# Minibinder substitutions against a maleylpyruvate isomerase domain protein

The target was the mycothiol-dependent maleylpyruvate isomerase metal-binding domain-containing protein from Alphaproteobacteria.

Target sequence: MAAEDMPDDTAGDRDGAARAALKARQGKGARYDAARAPAEDLLLARRGTAYFARKLMELPDADLSGPSALPGLTRAHVVARVSYAARHEALALEALAGGDEGSGVGAIPQLPEALPSPDLAATLPARALRHLFHHSAVHLNVCWRDLTDADWDRQITLPDGSITTPRTLPRRRARHIWQAAIDLANGARPQDIPKYLRNA

Starting binder sequence: SRLEELEEKFNELFDQLPSAFMADIYLLRLQGRMQERGDPHPEGPTISPEQFERLKKLAGENAPTILEILDVHDQINEEEERLA

Modelled complex:
Amino acid sequence: MAAEDMPDDTAGDRDGAARAALKARQGKGARYDAARAPAEDLLLARRGTAYFARKLMELPDADLSGPSALPGLTRAHVVARVSYAARHEALALEALAGGDEGSGVGAIPQLPEALPSPDLAATLPARALRHLFHHSAVHLNVCWRDLTDADWDRQITLPDGSITTPRTLPRRRARHIWQAAIDLANGARPQDIPKYLRNA
Amino acid sequence: SRLEELEEKFNELFDQLPSAFMADIYLLRLQGRMQERGDPHPEGPTISPEQFERLKKLAGENAPTILEILDVHDQINEEEERLA
């Protein structure tokens, strides 16, 4: 399925400055990242997501219950874990964006207080797992596009209680998703990981 | 076999759900039922009765399907135990 959320950043250089100015002023529904967004880390995360998606698509449904490169865990565990990592980040970012009234009231959560255990999610049927991965990846990408310049450096609280900024999250996602492609055990090799991440 | 029939039913019911978000609701309820029964379960949040009612509201018209999936899951576990 072609993703409509793919950025159209291949537009000609003639429009680059105008698009950058528009991104700096946009919020929800933005087509392009904000000007101060961490462009290199976002690219790495998005490329990793596409690479993982390709390795996943090549696997038959029956193979998802098979062993991964992680001892004692199936490929379904790998898919579920990378999917819920994206959901956790997306919900944290939505809490930031949903408070645009400025009263200290957070976003309305999609779920009451928590997300389910990712390892329990490994028991989902293969089709549901694939949909979970796709949806969670698209959801996180929309959350990134919706962040304004100022948002990238505001404080957020992650589900584990740690405090960080959105700026740190795309690299974290990139490290996770590129490693997850290897863990999926469908031909991804360490040398496939961009050098940027291999030295980190 | 009985187990194969149950697994087929499980998959058919899941195919009726309109979004991945419904999978989240199903898994939270499944986790809560496992905790209530004292079954081995992954680490995770405990679902209060109030949270379950909110989950049913979020599921809307899909709540009956999610409840049926949970019932089929129980039947699969029972059948697996019988065959063990």
């Amino acid at each position: 399925m072609a993703a409509e959320d793919m950025p159209d950043d291949t537009a000609g250089d003639r429009d680059g400055a105008a698009r950058a100015a528009l991104k700096a002023r946009q919020g929800k529904g933005a087509r392009y990242d904000a000007a101060r967004a961490p462009a290199e880390d976002l690219l790495l995360a998005r490329r990793g997501t596409a690479y993982f998606a390709r390795k996943l698509m090549e696997l038959p449904d029956a193979d998802l219950s098979g062993p991964s490169a992680l001892p004692g865990l199936t490929r379904a565990h790998v898919v579920a874990r990378v999917s819920y990592a994206a959901r956790h980040e997306a919900l944290a970012l939505e809490a930031l964006a949903g408070g645009d009234e400025g009263s200290g009231v957070g976003a309305i959560p999609q779920l009451p207080e928590a997300l389910p255990s990712p390892d329990l999610a490994a028991t989902l049927p293969a089709r549901a797992l694939r949909h979970l991965f796709h949806h969670s990846a698209v959801h996180l990408n929309v959350c990134w596009r919706d962040l304004t310049d100022a948002d990238w450096d505001r404080q957020i609280t992650l589900p584990d209680g740690s405090i960080t900024t959105p700026r740190t999250l795309p690299r974290r996602r990139a490290r996770h998703i590129w490693q997850a492609a290897i863990d999926l055990a469908n031909g991804a090799r360490p040398q496939d990981i961009p050098k940027y991440l291999r030295n980190a | 076999s009985r187990l194969e029939e149950l697994e087929e039913k499980f998959n058919e019911l899941f195919d009726q759900l309109p979004s991945a978000f419904m999978a989240d609701i199903y898994l939270l309820r499944l986790q809560g039922r496992m905790q209530e029964r004292g079954d081995p379960h992954p680490e995770g949040p405990t679902i209060s009765p109030e949270q379950f009612e909110r989950l049913k509201k979020l599921a809307g018209e899909n709540a009956p399907t999610i409840l049926e999936i949970l019932d089929v899951h129980d039947q699969i576990n029972e059948e697996e135990e019988r065959l063990a």

All structures and effects on binding were computed, and none was tested experimentally.

## p.Phe14Ser

The predicted interface of p.Phe14Ser was far worse than that of the starting design, which was retained. Phe14, in the binder's first helix, had packed against target Leu124 and Ala128. With serine, the binder could not be placed reliably, probably because a small hydroxyl group could not cover this nonpolar patch.

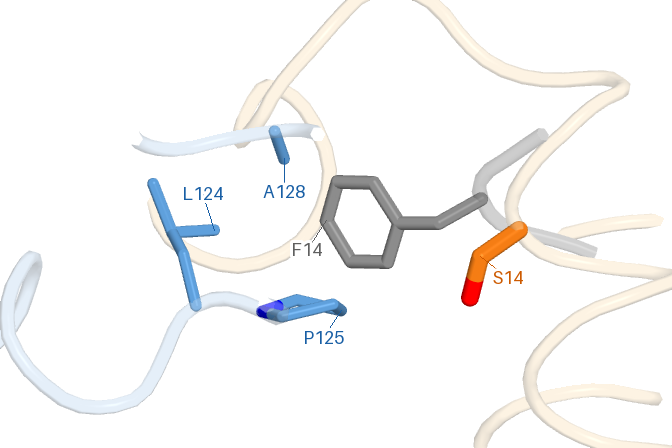
Substitution p.Phe14Ser on the earlier pose, with the old side chain gray, the new one orange, and target Leu124, Pro125 and Ala128 blue. Dashes in these pictures mark polar contacts in a single prediction; only those that persist from model to model count as bonds in the text.

## p.Ala23Phe

Predicted binding under p.Ala23Phe was greatly improved. Ala23, in the binder's second helix, had made no consistent contact, whereas phenylalanine reached target Ala128, His131 and Leu132. The ring apparently filled vacant space against the target helix and buried more nonpolar surface. This mutant became the best design so far.

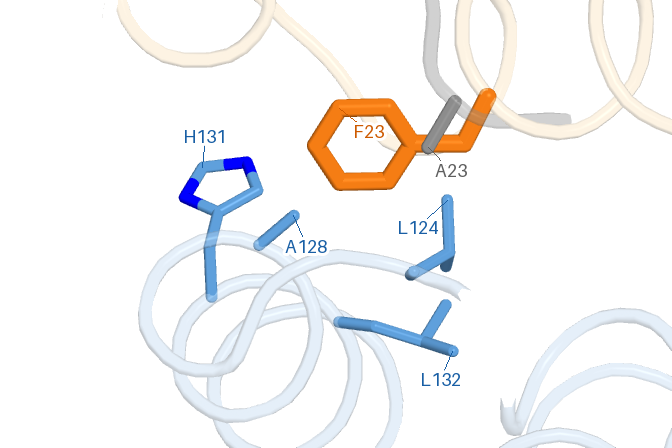
Substitution p.Ala23Phe with target Leu124, Ala128, His131 and Leu132.

## p.Asn11Asp + p.Asp24Glu + p.Gln31Val

The p.Asn11Asp + p.Asp24Glu + p.Gln31Val mutant was expected to bind far less tightly than the best design so far and was dropped. Binder Asn11 had rested against target Arg127, and binder Gln31 against target Leu120. Binder Asp24 had formed a hydrogen bond to target Tyr84 and a salt bridge with target Arg87. Glutamate kept the charge, but its extra length may have spoiled that geometry. No dependable complex emerged, and the three effects could not be separated.

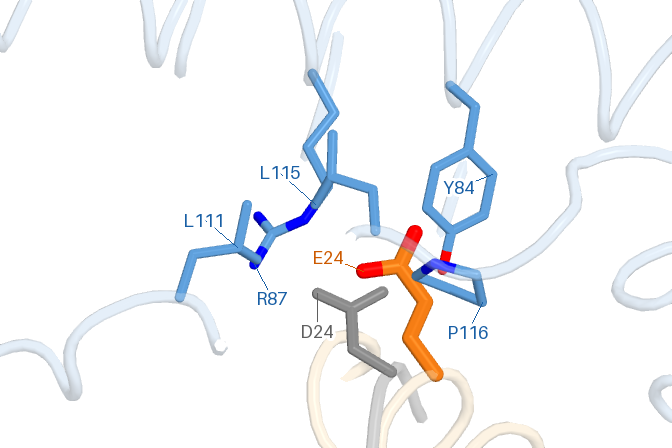
Substitution p.Asp24Glu on the earlier pose, with target Tyr84, Arg87 and Pro116.

## p.Gln31Arg

For p.Gln31Arg, the prediction was a large reduction in binding. Arginine in the second helix only grazed target Leu120, where glutamine had packed, and binder Phe23 lost its contact with target Ala128. A long, charged side chain seemed poorly suited to lying against leucine. The binder kept Gln31.

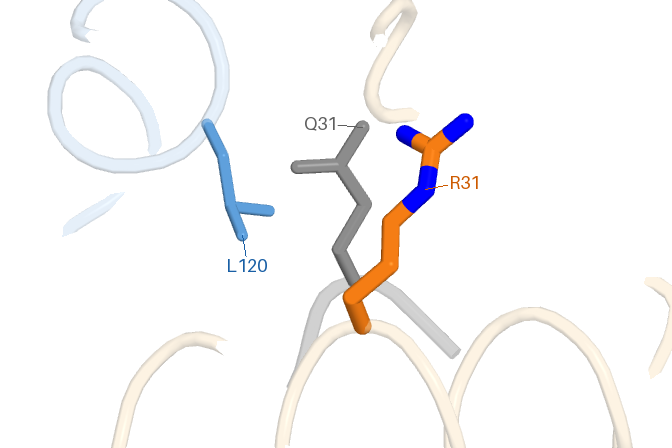
Substitution p.Gln31Arg beside target Leu120, with the old binder laid onto the new pose.

## p.Ala20Tyr

The modeled effect of p.Ala20Tyr on binding was strongly negative. Ala20, early in the binder's second helix, had sat against target Arg87 and His135. The mutant had no trustworthy binding position, suggesting that a space suited to a methyl group could not take an aromatic ring. Alanine stayed.

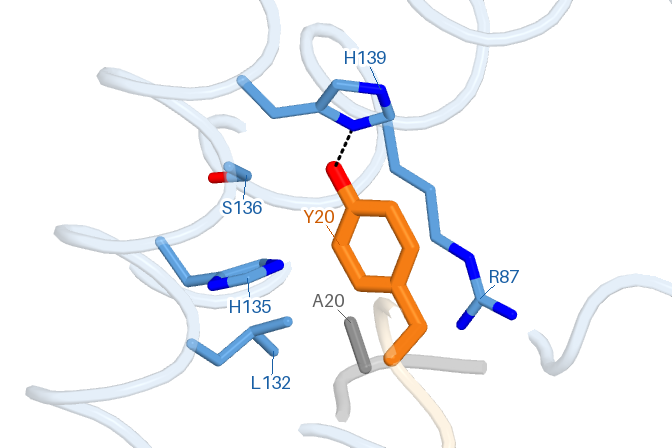
Substitution p.Ala20Tyr with target Arg87, Leu132, His135 and Ser136.

## p.Asp15Met + p.Phe21Leu + p.Leu55Phe

Modeling suggested that p.Asp15Met + p.Phe21Leu + p.Leu55Phe enhanced recognition of the target. In the binder's first helix, Met15 traded a salt bridge with target Arg127 for packing against that residue and target His131. Binder Leu21 gave up the ring's contact with target Leu111 and only brushed target Arg87. In the binder's third helix, Phe55 just reached target Pro112, where leucine had made no steady contact.

Nearby, binder Phe10, Asn11 and Phe14 gained contacts, while binder Phe23, Tyr26 and Leu27 lost some packing. Closer seating of the first helix may explain the gain, but no single substitution could be credited. All three were carried forward.

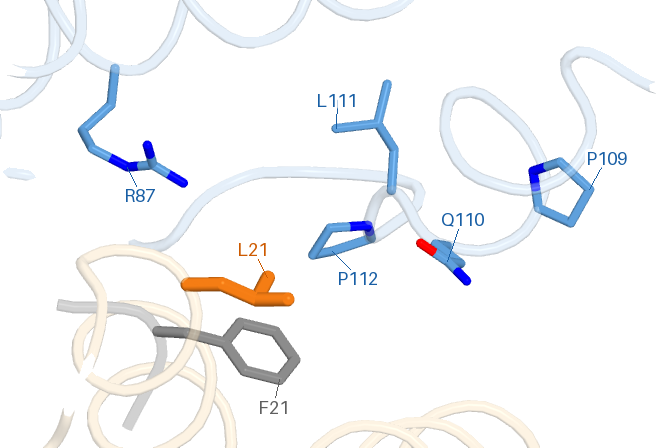
Substitution p.Phe21Leu with target Arg87, Leu111 and Pro112.

## p.Phe10Gln + p.Met15Asp

The computed interface of p.Phe10Gln + p.Met15Asp was better than that of the best design so far. Binder Gln10 still lay against target Pro125 but, unlike phenylalanine, missed target Leu124. The restored binder Asp15 regained its salt bridge with target Arg127 and hydrogen-bonded to target His131. Target His135 also gained a hydrogen bond with the backbone of binder Leu17 and packing from binder Ala20. Charge pairing plausibly helped, although neither substitution was isolated. Both were kept.

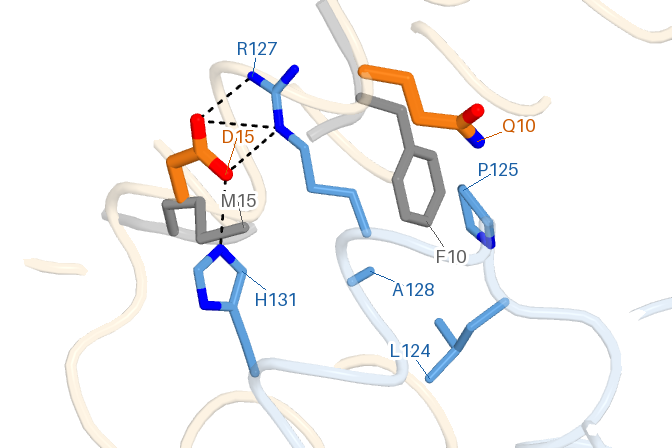
Substitutions p.Phe10Gln + p.Met15Asp with target Leu124, Pro125, Arg127 and His131.

## p.Leu27Arg + p.Leu28Gly

Predicted binding under p.Leu27Arg + p.Leu28Gly was severely impaired. In the binder's second helix, Leu27 had nestled among target Tyr84, Pro116, Leu120, Ala121 and Leu124, while its neighbor Leu28 had covered target Pro112 and Pro116. The mutant found no reliable placement. Arginine probably forced a charge into a hydrophobic pocket, while glycine removed packing and may have loosened the helix. Both leucines were retained.

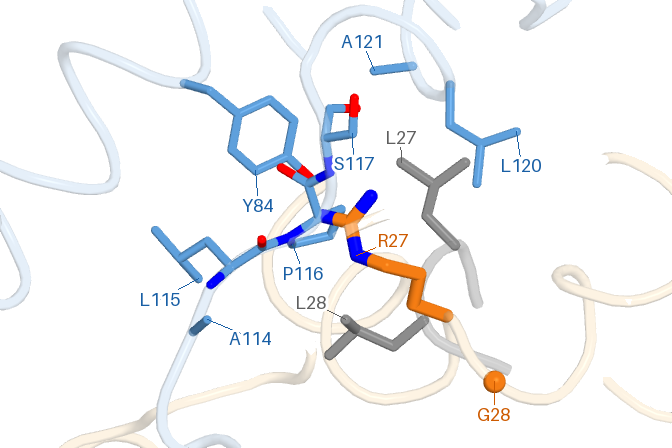
Substitutions p.Leu27Arg + p.Leu28Gly on the earlier pose, with target Tyr84, Pro116, Leu120 and Ala121.

## p.Asp15Gly + p.Asp24Leu + p.Ile25Tyr

The p.Asp15Gly + p.Asp24Leu + p.Ile25Tyr mutant was predicted to bind much more weakly and was set aside. Its position on the target was uncertain. Binder Ile25 had lacked a steady contact, but the aspartates had supplied salt bridges to target Arg127 and Arg87 and hydrogen bonds to target His131 and Tyr84. Neither a glycine nor a leucine could replace those side-chain bonds, making their loss the likeliest explanation.

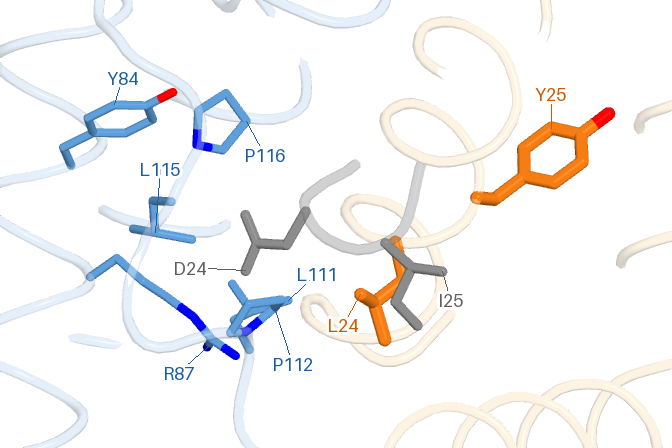
Substitutions p.Asp24Leu + p.Ile25Tyr with target Tyr84, Arg87, Leu111 and Pro116.

## p.Phe14Val + p.Leu17Gly + p.Leu21Ala

For p.Phe14Val + p.Leu17Gly + p.Leu21Ala, the prediction was sharply reduced binding. Binder Val14 held target Ala128 but no longer reached target Leu124 or Pro125. In the binder loop, Gly17 lost the backbone hydrogen bond to target His135, and binder Ala21 only skimmed target Leu111, where leucine had packed.

Elsewhere, binder Pro18 and Phe55 made new contacts, but other interactions disappeared, including the salt bridge from binder Glu8 to target Arg127. Smaller side chains and a more flexible loop may together have unseated the binder. None was kept.

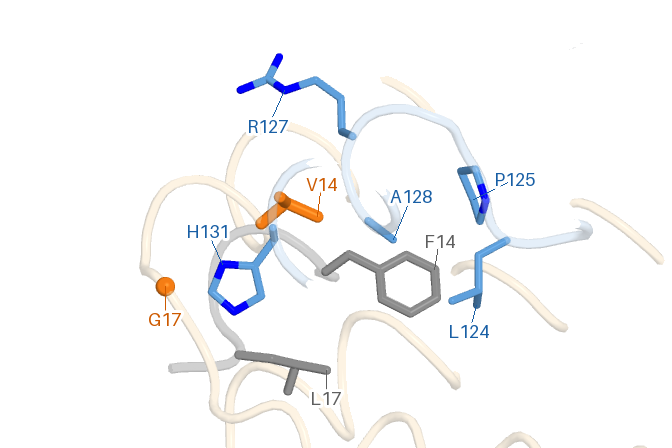
Substitutions p.Phe14Val + p.Leu17Gly with target Leu124, Pro125, Ala128 and His131.

## p.Glu8Trp + p.Phe14Val

The computed effect of p.Glu8Trp + p.Phe14Val on binding was strongly negative, and the pair was discarded. Tryptophan in the first helix removed the salt bridge to target Arg127 and offered no stable contact in return. Binder Val14 met target Pro125 and Ala128 but again missed target Leu124, and binder Asp24 stopped packing against target Tyr84. The lost charge, the lost ring or both could have been responsible.

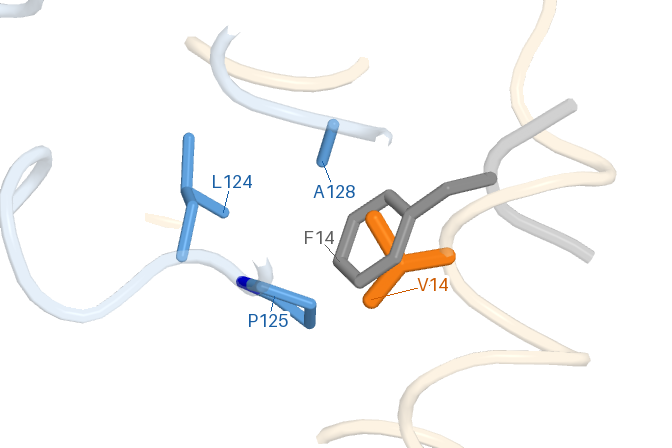
Substitution p.Phe14Val with target Leu124, Pro125 and Ala128.

## p.Leu21Gly

Modeling suggested that p.Leu21Gly left recognition of the target about the same. Glycine gave up leucine's packing against target Leu111 and made only glancing contact with target Arg87, so this second-helix side chain apparently contributed little. The best design so far kept Leu21.

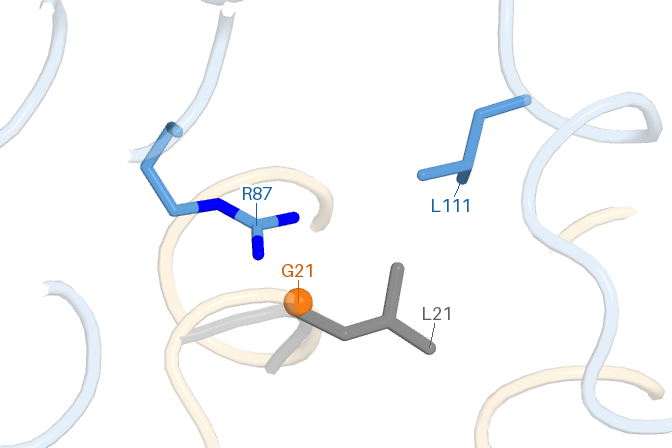
Substitution p.Leu21Gly with target Arg87 and Leu111.

## p.Leu28Glu

The predicted interface of p.Leu28Glu was far worse than that of the best design so far. Leucine had covered target Pro112 and Pro116, and glutamate yielded no convincing complex. Proline rings offer no partner for a carboxylate, so burying the charge was probably costly. Leucine was retained.

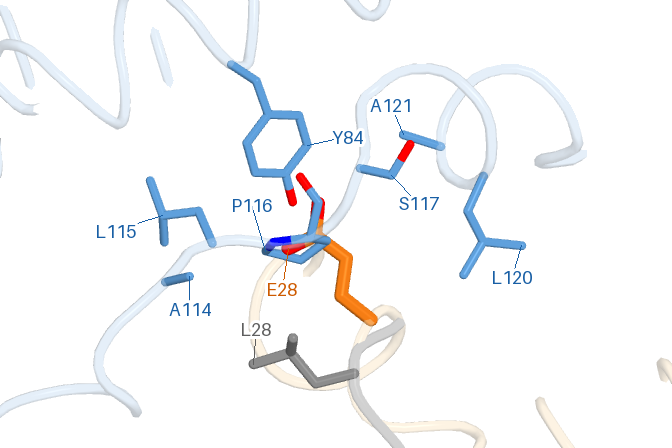
Substitution p.Leu28Glu on the earlier pose, with target Ala114, Leu115 and Pro116.

## p.Glu12Tyr + p.Ala20Gln

Modeled binding under p.Glu12Tyr + p.Ala20Gln was impaired, and neither substitution was kept. Binder position 12 scarcely met target Arg127 with either side chain. Binder Gln20 retained target Arg87 and reached target Leu132 and Ser136, but target His135 lost contact with binder positions 17, 20 and 23. Binder Asp15 also lost its hydrogen bond to target His131. Crowding at position 20 would fit the earlier p.Ala20Tyr result, although this pair did not isolate it.

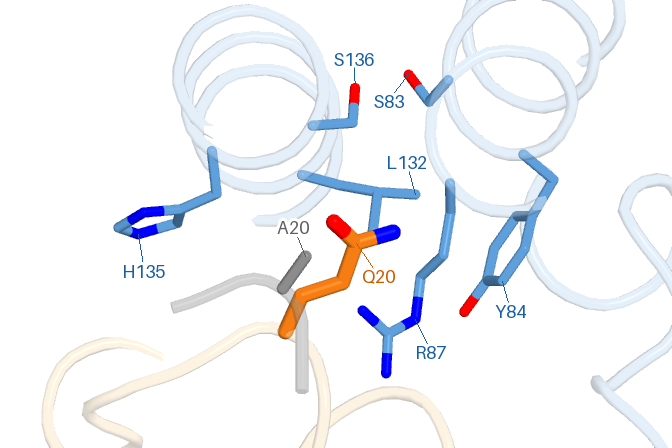
Substitution p.Ala20Gln with target Arg87, Leu132, His135 and Ser136.

## p.Gln31Met + p.Met34Phe

The p.Gln31Met + p.Met34Phe mutant was expected to bind far less tightly and was not adopted. Both original residues, late in the binder's second helix, had lain against target Leu120, and the mutant could not be positioned with confidence. Nonpolar replacements might ordinarily suit a leucine, so the contacts did not explain this result.

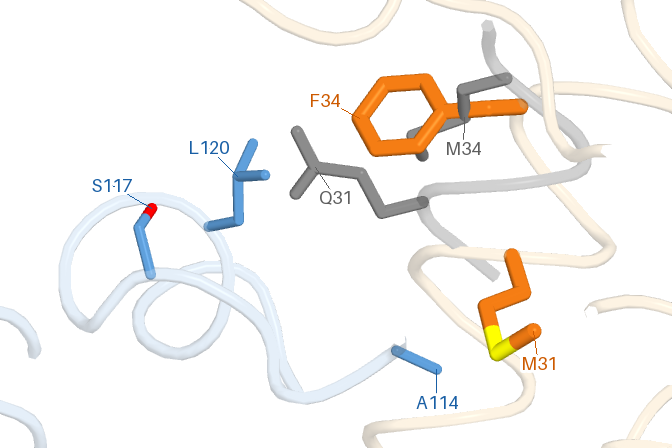
Substitutions p.Gln31Met + p.Met34Phe with target Ala114, Ser117 and Leu120.

## p.Phe10Gln + p.Phe21Leu + p.Ala23Phe + p.Leu55Phe

The best design overall carried these four net substitutions, with binder position 15 back at aspartate. Its interface was modeled with confidence, and its predicted binding was far better than that of the start.

Final binder sequence: SRLEELEEKQNELFDQLPSALMFDIYLLRLQGRMQERGDPHPEGPTISPEQFERFKKLAGENAPTILEILDVHDQINEEEERLA

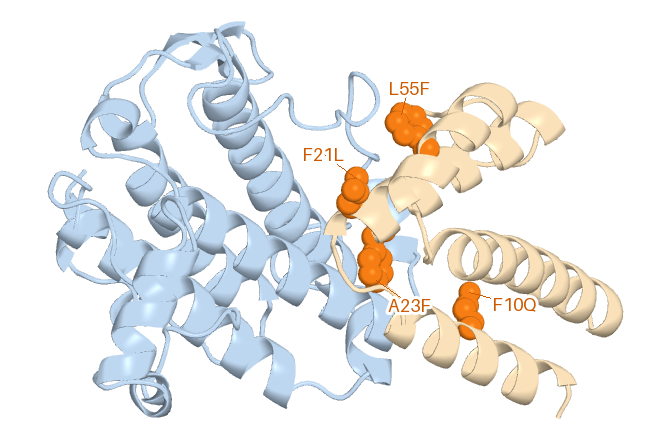
The whole final complex, with the target pale blue, the binder pale orange and side chains that differ from the start as orange spheres.

The predictions favored a hydrophobic center on the binder: Phe23 against target Ala128, His131 and Leu132, Phe14 over target Leu124 and Pro125, and leucines at 27 and 28 around target Pro116. Beside it, they favored acidic residues, with binder Asp24 facing target Tyr84 and Arg87, and binder Glu8 and Asp15 facing target Arg127. Support for the acids and for binder Leu27 came only from combined substitutions.

Binder position 20 did best as a small alanine, and binder Gln31 and Met34 were best left against target Leu120, while position 21 tolerated losing its side chain. The predictions argued against shrinking binder position 14, enlarging 20, placing charge at 27, 28 or 31, or removing the acids paired with the target's arginines.